The target is a MoaD/ThiS family protein from Haloferacales.

Target sequence (residues cited without a prefix): MDVDVRCYGEVAAAVGEREVSLALDADATLGDVVAKLGVGERAFSGGLVVMVNGRHAGAEDGLEDGDTVALSQAPMRE

Starting antibody Fv (heavy chain H:, light chain L:, each numbered sequentially): VH: QVQLVQSGAEVKKPGASVKVSCRASGYTFTDYYISWVRQAPGQGLEWMGWINPKDGKTDYSQKLQGRVTMTTDTSTNTVYMELRTLQSDDTAVYYCARKKGNGFGGPGNIELDVWGQGTTVTVSS VL: DVVMTQSPLSLPVTLGQPASISCRSSQSSVEPGLRIEVNWFQQGPGQSPRRLIYKDDIRDSGVPDRFSGSGSGTDFTLKISRVEAEDVGVYYCMQGLYLPATFGGGTKVEIK

Co-folded model of the target and the binder:
């Protein structure tokens, strides 16, 4: 399956790209996406917040062909 | 089968402290953040903060910062919430509720899927 | 803090009729890739809250399909298609993206 990954804020800097297309196995999870981009090993304040097709998601969630994944650091308190 | 079971009701005087326990069962304790939420009589719900049992990290509401301490005991799958310097307006039912971590180093969106039965704390002179 | 404003505060309904509860957040997400998603809770008399809906529109297990949720931007809605006697109680919305997590003021549903 193919998914489109949008990287925001500090995640974009860490990945080095704002948009990445990934070819994945049919049973890949969101955790696999984050690991493949190398951001699962990085410390962000408050961790990552991840959305799939505009919906909050976690590492164990599966993916479908054509999904859009948004990766951002957690919102900062002012 | 998933349960959060809280300690019993408390009656306290102003200036005292209260420590409420929340024992988890039926799931992997360290996978879930525990939030505390309180409800004054006839009032709505107020989020107090969360604790991550995996590493003991906490985040408290600014209103309660300095008066609240949350701790865990992973050997008994129990979370504790201590509220100090009690005043009459701390009279409330105190709930624990869980939220699975998102697997990426944080709570993600707080969603509170399972709640304890509540603990009534009455503060009166 | 993100303020969640519910309306109405009191909702008397005729048994078998629809009910609709509105919730509005004081802001949307400032992060381009994120959005506020709302949870809905039901609290019966003398009971702890029970989650009904999460992520705007996903029903929890065991929640009847007469309950549905929707949301967009800062506006969120819980609907009960046909109110039953067991639906009496107070309903709360909550956002949990920004800390502190914040609840709406509640909507008391009663059978008239």

Every structure and effect described here is a computer prediction, not a measurement.

Q: Could H:F104L with L:L34D give the binder a tighter hold on the target?

A: No, the predicted hold is far looser. In the starting design, our first parent, H:Phe104 of CDR-H3 nestles among Leu30, Val34, Leu48 and Val50, while L:Leu34 of CDR-L1 covers Val49 and Met51. The variant cannot be placed reliably. A smaller side chain in one greasy patch and a charge in the other could both hurt.

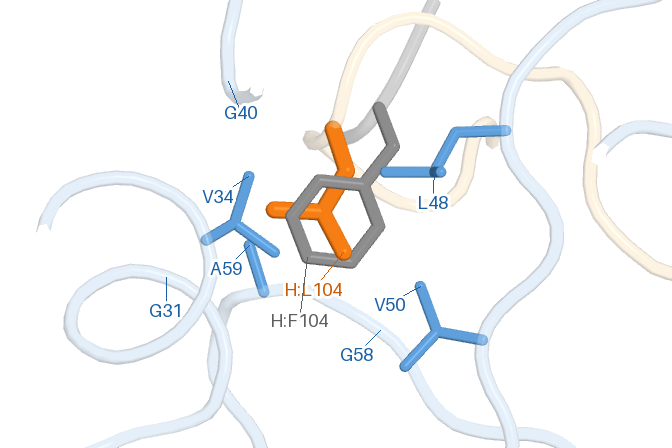
H:F104L near Val34, Leu48 and Val50, with the old side chain gray, the new one orange and target residues blue. Here and below, any dashes link polar atoms that lie close in one sampled model; the text counts only contacts that most of the models share.

Q: Does H:N52D weaken the interaction?

A: No, the modelled interaction tightens, and this becomes the parent. Neither residue at this CDR-H2 position keeps a target contact, though L:Leu34 now reaches Tyr8. The contacts do not explain why an added negative charge helps.

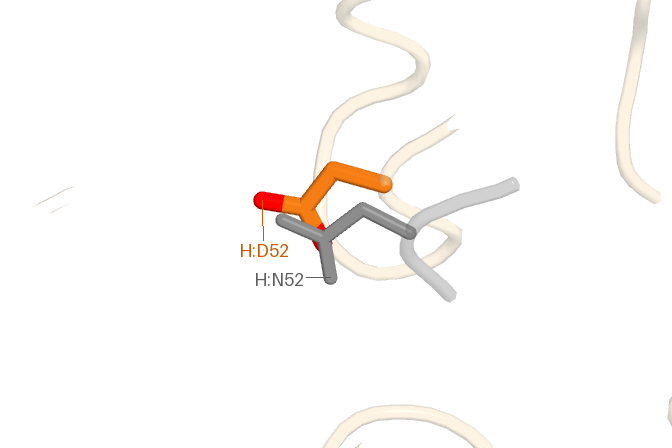
H:N52D, with no target residue near enough to draw.

Q: Is H:G106F expected to enhance or reduce affinity?

A: It is expected to reduce it. The CDR-H3 glycine only grazes Gly46 and Gly47, whereas phenylalanine lies against Val49 and Ala74. Meanwhile Met51 trades L:Arg35 for L:Leu97. The ring finds new packing, but its bulk may unsettle the surrounding fit.

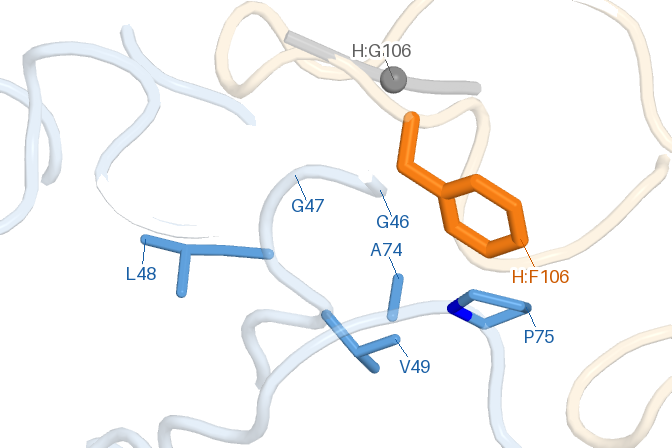
H:G106F beside Gly46, Gly47, Val49 and Ala74.

Q: What is the expected affinity change for H:I110T?

A: A large decrease. Neither side chain steadily touches the target, yet hydrogen bonds from H:Asn109 to His56 and from L:Asp1 to Glu78 disappear, and L:Leu34 leaves Ala70. A hydrophobic residue here may support CDR-H3 from within.

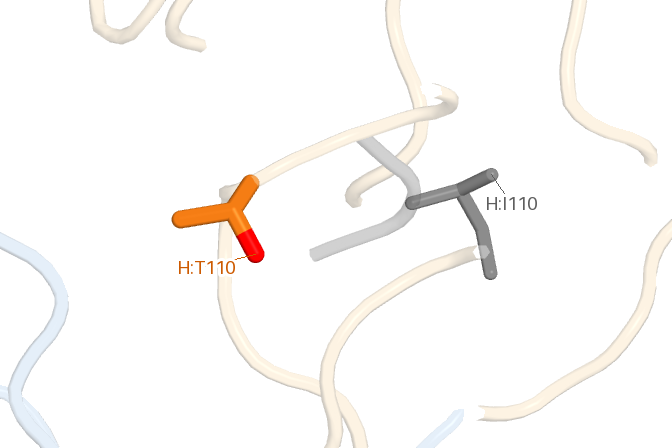
H:I110T, with the old binder overlaid on the new pose and no target residue nearby.

Q: Is binding lost with H:N102H and L:E37Q?

A: Yes, predicted binding declines. H:His102 keeps the asparagine's hydrogen bonds to the backbones of Leu48 and Ala59. L:Gln37 still bonds to the His56 backbone but, being neutral, gives up the salt bridge to Arg55. That is a plausible cause, though this round does not isolate it, and CDR-L1 also loses contacts at Met51 and Met76.

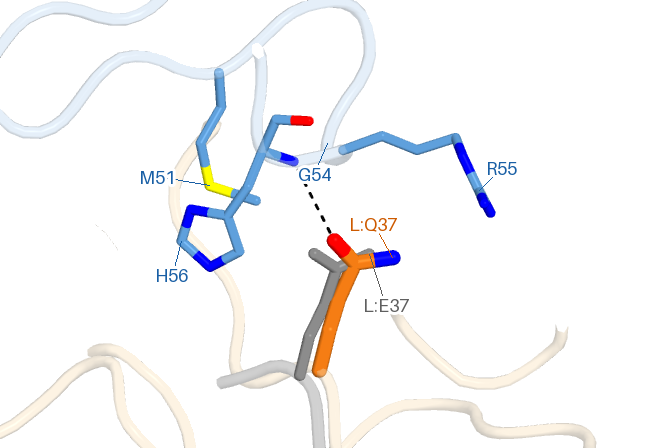
L:E37Q beside Arg55 and His56.

Q: Could H:G103V with L:L99I tighten the hold?

A: No, the computed hold is much looser. In the parent, H:Gly103 skims Ala59 and L:Leu99 rests on Pro75; the variant has no trustworthy placement. Valine may distort the turn beside H:Phe104, or isoleucine's branching may fit the proline poorly.

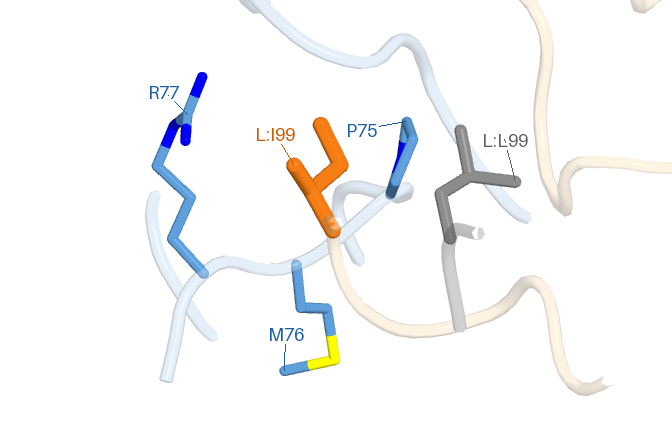
L:L99I near Pro75, Met76 and Arg77.

Q: Do L:E31A and L:E37K weaken the interaction?

A: Yes, the predicted interaction weakens greatly, leaving no dependable complex to inspect. Alanine trims away the side chain that leaned on Tyr8, and lysine puts a positive charge where glutamate paired with Arg55. Repulsion is a reasonable suspect, but either change could contribute.

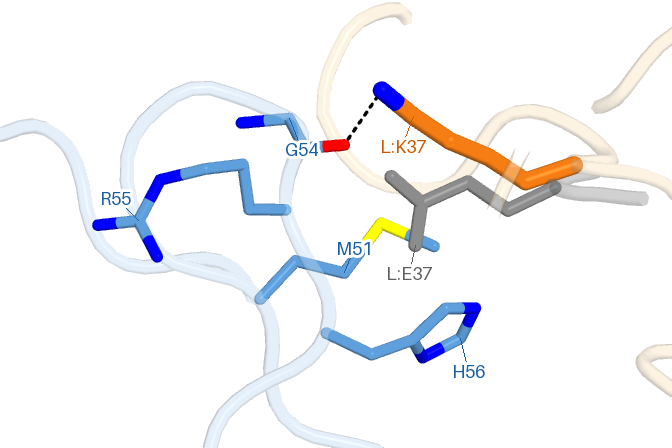
L:E37K near Gly54, Arg55 and His56.

Q: Should L:R35V with L:L97I enhance or reduce affinity?

A: They are expected to reduce it sharply. Despite sitting near the like-charged Arg55, L:Arg35 lies along Met51 and hydrogen-bonds to the Gly54 backbone. Valine hardly reaches either, and the L:Glu37 salt bridge also goes. In CDR-L3, L:Ile97 keeps Met76 but loses Val49.

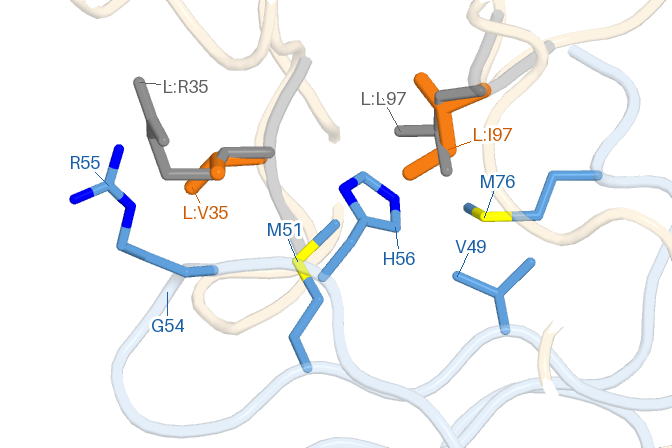
L:R35V and L:L97I near Val49, Met51, Gly54 and Met76.

Q: What affinity change is expected for H:D59G with L:Y98W?

A: A decrease. H:Asp59 only brushes Pro75 in this parent, and glycine makes no lasting contact. The larger ring at L:98 stays on Met76 but exchanges Arg77 for Pro75. Losing the ring's contact with arginine may matter, as may losing the acid.

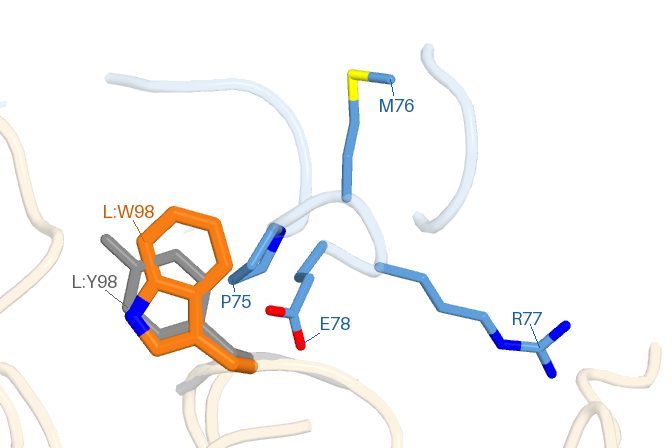
L:Y98W beside Pro75, Met76 and Arg77.

Q: Is binding lost with L:L34W and L:R35Y?

A: Yes, modelled binding declines. Tryptophan retains leucine's partners and adds Val49, Leu71 and Ser72. Tyrosine still touches Gly54, but lacks arginine's hydrogen bond there and its contact with Met51. The wider packing may fail to repay those losses, or may itself crowd the site.

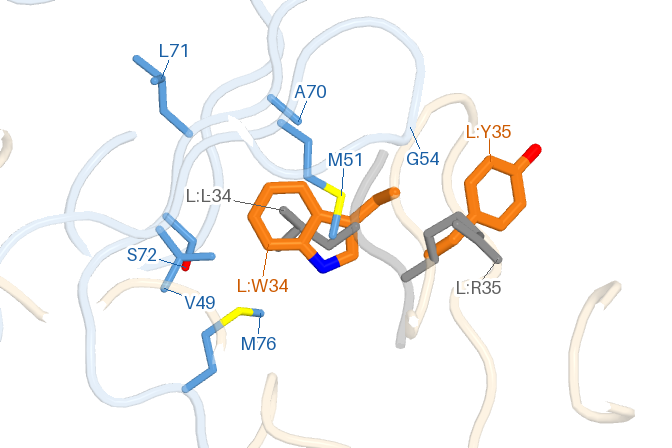
L:L34W and L:R35Y near Val49, Met51, Gly54 and Ser72.

Q: Could H:G106N with H:I110L give a tighter hold?

A: Yes, the predicted hold is tighter, and both changes join H:N52D in the parent. Where glycine merely grazed the target, H:Asn106 hydrogen-bonds to the Gly46 backbone and touches Ala74. A small amide seems to suit this loop better than phenylalanine. H:Leu110 stays off the target and, unlike threonine, remains hydrophobic. His56 gains contact with L:Leu97 but loses its hydrogen bond to H:Asn109. Neither change can be credited alone.

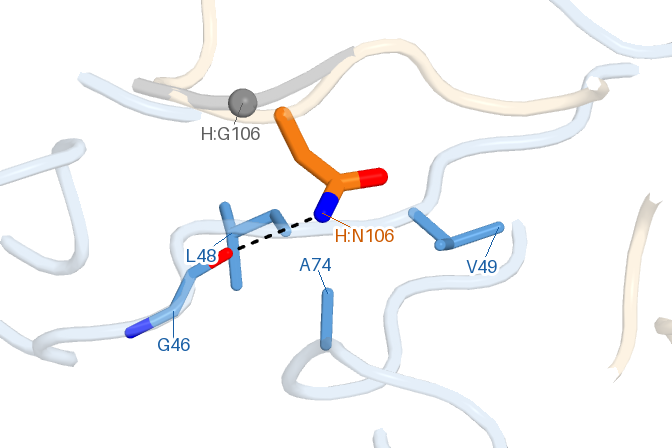
H:G106N beside Gly46 and Ala74.

Q: Do L:R35L and L:L97I weaken the interaction?

A: Yes, they are predicted to weaken it severely. L:Leu35 loses the Gly54 hydrogen bond and finds no steady partner, while L:Ile97 keeps His56 but leaves Met51 and Met76. Both rounds with an aliphatic residue at L:35 include L:L97I, so their effects remain entangled.

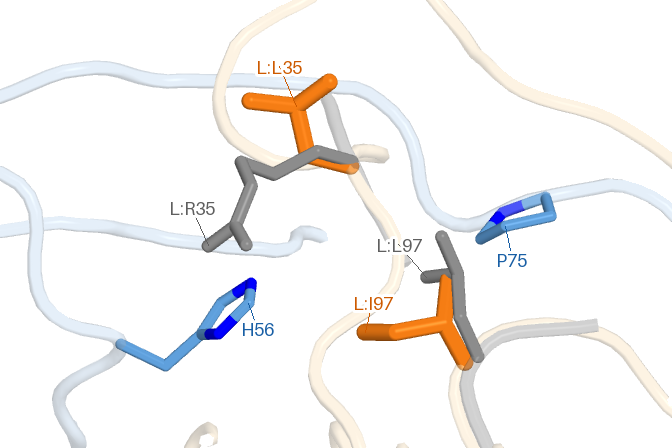
L:R35L and L:L97I near His56 and Pro75, with the old binder overlaid on the new pose.

Q: Would L:L97Y with L:Y98H be affinity-enhancing or affinity-reducing?

A: The pair is expected to be reducing. L:Tyr97 keeps leucine's contacts and adds Val49, but L:His98 loses Arg77 and scarcely meets Met76. L:Pro32 also slips off Tyr8. Histidine may be too small to cover the target's tail as tyrosine does.

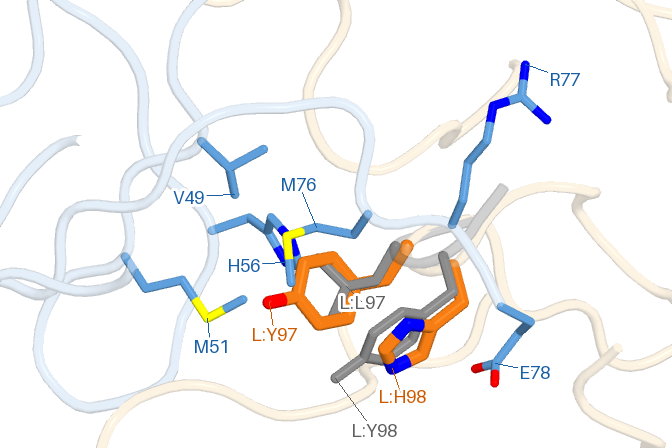
L:L97Y and L:Y98H near Val49, His56, Met76 and Arg77.

Q: What is the expected affinity change for L:L34T?

A: A decrease. Leucine spans Met51 and Met76, whereas threonine reaches only Met51. A shorter, more polar side chain seems a poor match for these methionines.

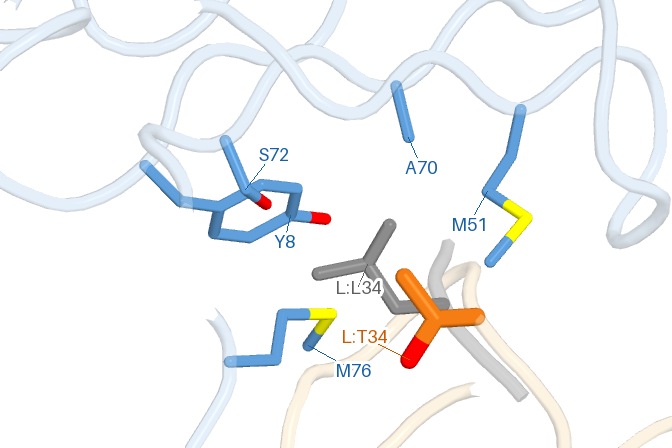
L:L34T near Met51 and Met76.

Q: Is binding lost with H:N102W?

A: Yes, computed binding falls steeply. Asparagine's bonds to Leu48 and Ala59 vanish, and tryptophan enters the pocket used by H:Phe104, which loses Leu30, Val34 and its backbone bond to Leu48. The binder shifts, bringing H:Tyr33 and H:Trp50 onto Gly46. The rings at H:102 and H:104 apparently compete for one site.

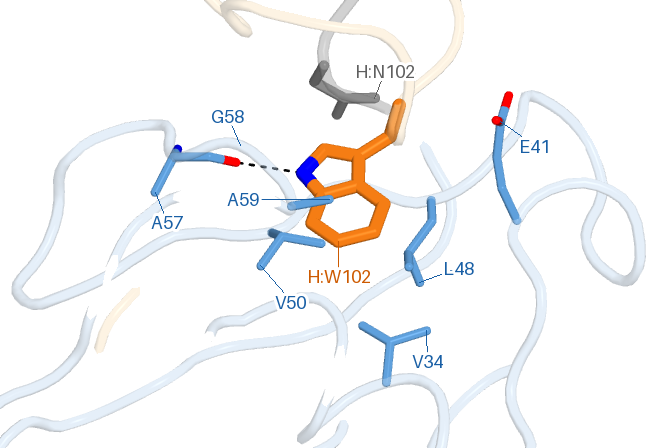
H:N102W among Val34, Leu48, Val50 and Ala59.

Q: Could H:F104S tighten the hold?

A: No, the predicted hold is far looser, with no convincing bound arrangement. Small, polar serine presumably leaves the hydrophobic pocket unfilled. Because this change comes alone, it points directly to the phenylalanine's importance.

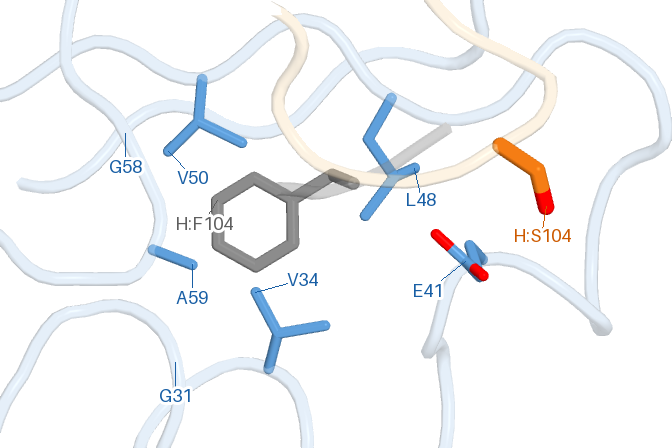
H:F104S overlaid on the earlier pose, near Val34, Leu48 and Val50.

Q: Do H:N102Q and H:F104N weaken the interaction?

A: Yes, the modelled interaction is much weaker and its geometry uncertain. Glutamine lengthens a side chain that already reached the Leu48 backbone, and asparagine replaces the pocket-filling ring with an amide. Given the serine result, losing the ring is probably enough.

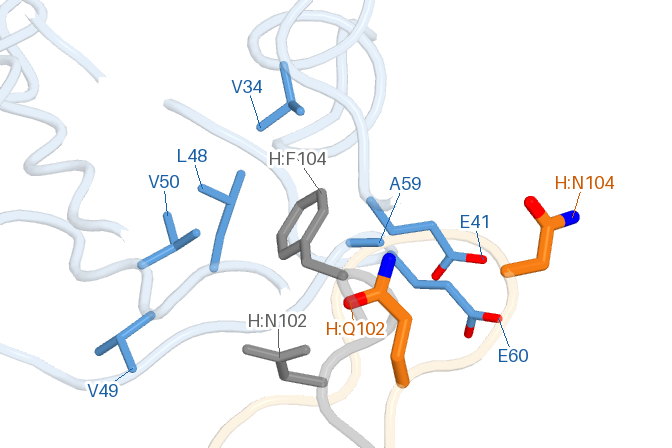
H:N102Q and H:F104N overlaid on the earlier pose, near Val34, Leu48 and Ala59.

Q: Is H:G105Y expected to enhance or reduce affinity?

A: It is expected to reduce it greatly. The glycine's backbone hydrogen-bonds to Glu41, right beside H:Phe104. The variant finds no reliable placement, so we can only infer that the loop needs glycine's small size or flexibility.

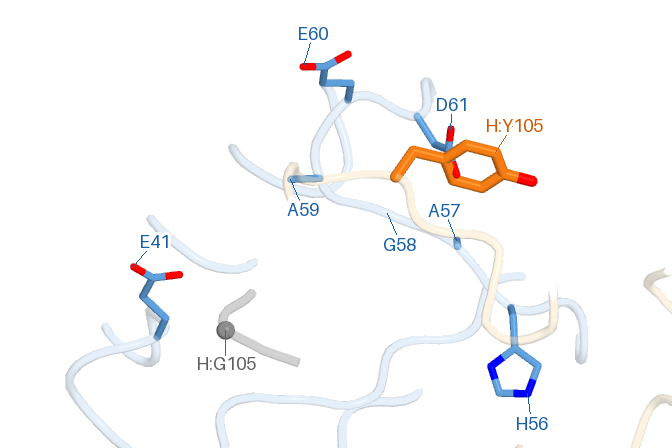
H:G105Y overlaid on the earlier pose, near Glu41, Gly58 and Ala59.

The best design carries H:N52D, H:G106N and H:I110L, and is predicted to bind far better than the start, with a confidently modelled interface.

Final sequence: VH: QVQLVQSGAEVKKPGASVKVSCRASGYTFTDYYISWVRQAPGQGLEWMGWIDPKDGKTDYSQKLQGRVTMTTDTSTNTVYMELRTLQSDDTAVYYCARKKGNGFGNPGNLELDVWGQGTTVTVSS VL: DVVMTQSPLSLPVTLGQPASISCRSSQSSVEPGLRIEVNWFQQGPGQSPRRLIYKDDIRDSGVPDRFSGSGSGTDFTLKISRVEAEDVGVYYCMQGLYLPATFGGGTKVEIK

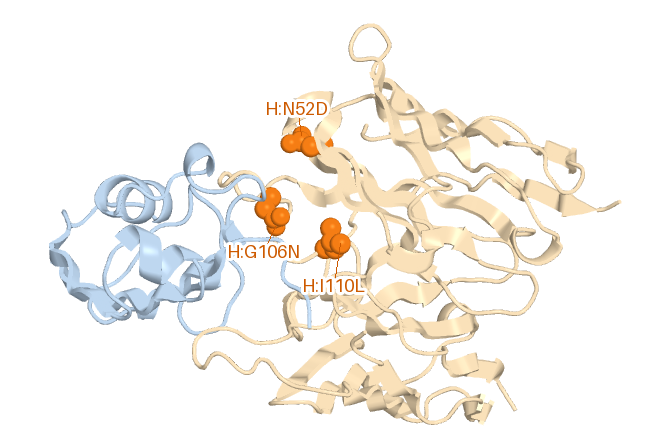
The final complex, with the target pale blue, the binder pale orange and side chains that differ from the start as orange spheres.

So what does this target want? The predictions favor phenylalanine at H:104, filling the pocket of Leu30, Val34, Leu48 and Val50. Around it they favor small amides at H:102 and H:106 that bond to the target's backbone, glycine at H:105 and possibly H:103, and, away from direct contact, a hydrophobic H:110 and aspartate at H:52.

On the light chain they favor leucine at L:34 against Met51 and Met76. Less certainly, since the evidence comes from paired changes, they favor an acid at L:37 facing Arg55, arginine at L:35 reaching Gly54, and L:Leu97 and L:Tyr98 along the target's tail. They argue against polar residues in the hydrophobic patches, positive charge at L:37, and extra bulky rings in CDR-H3, even where those rings add contacts.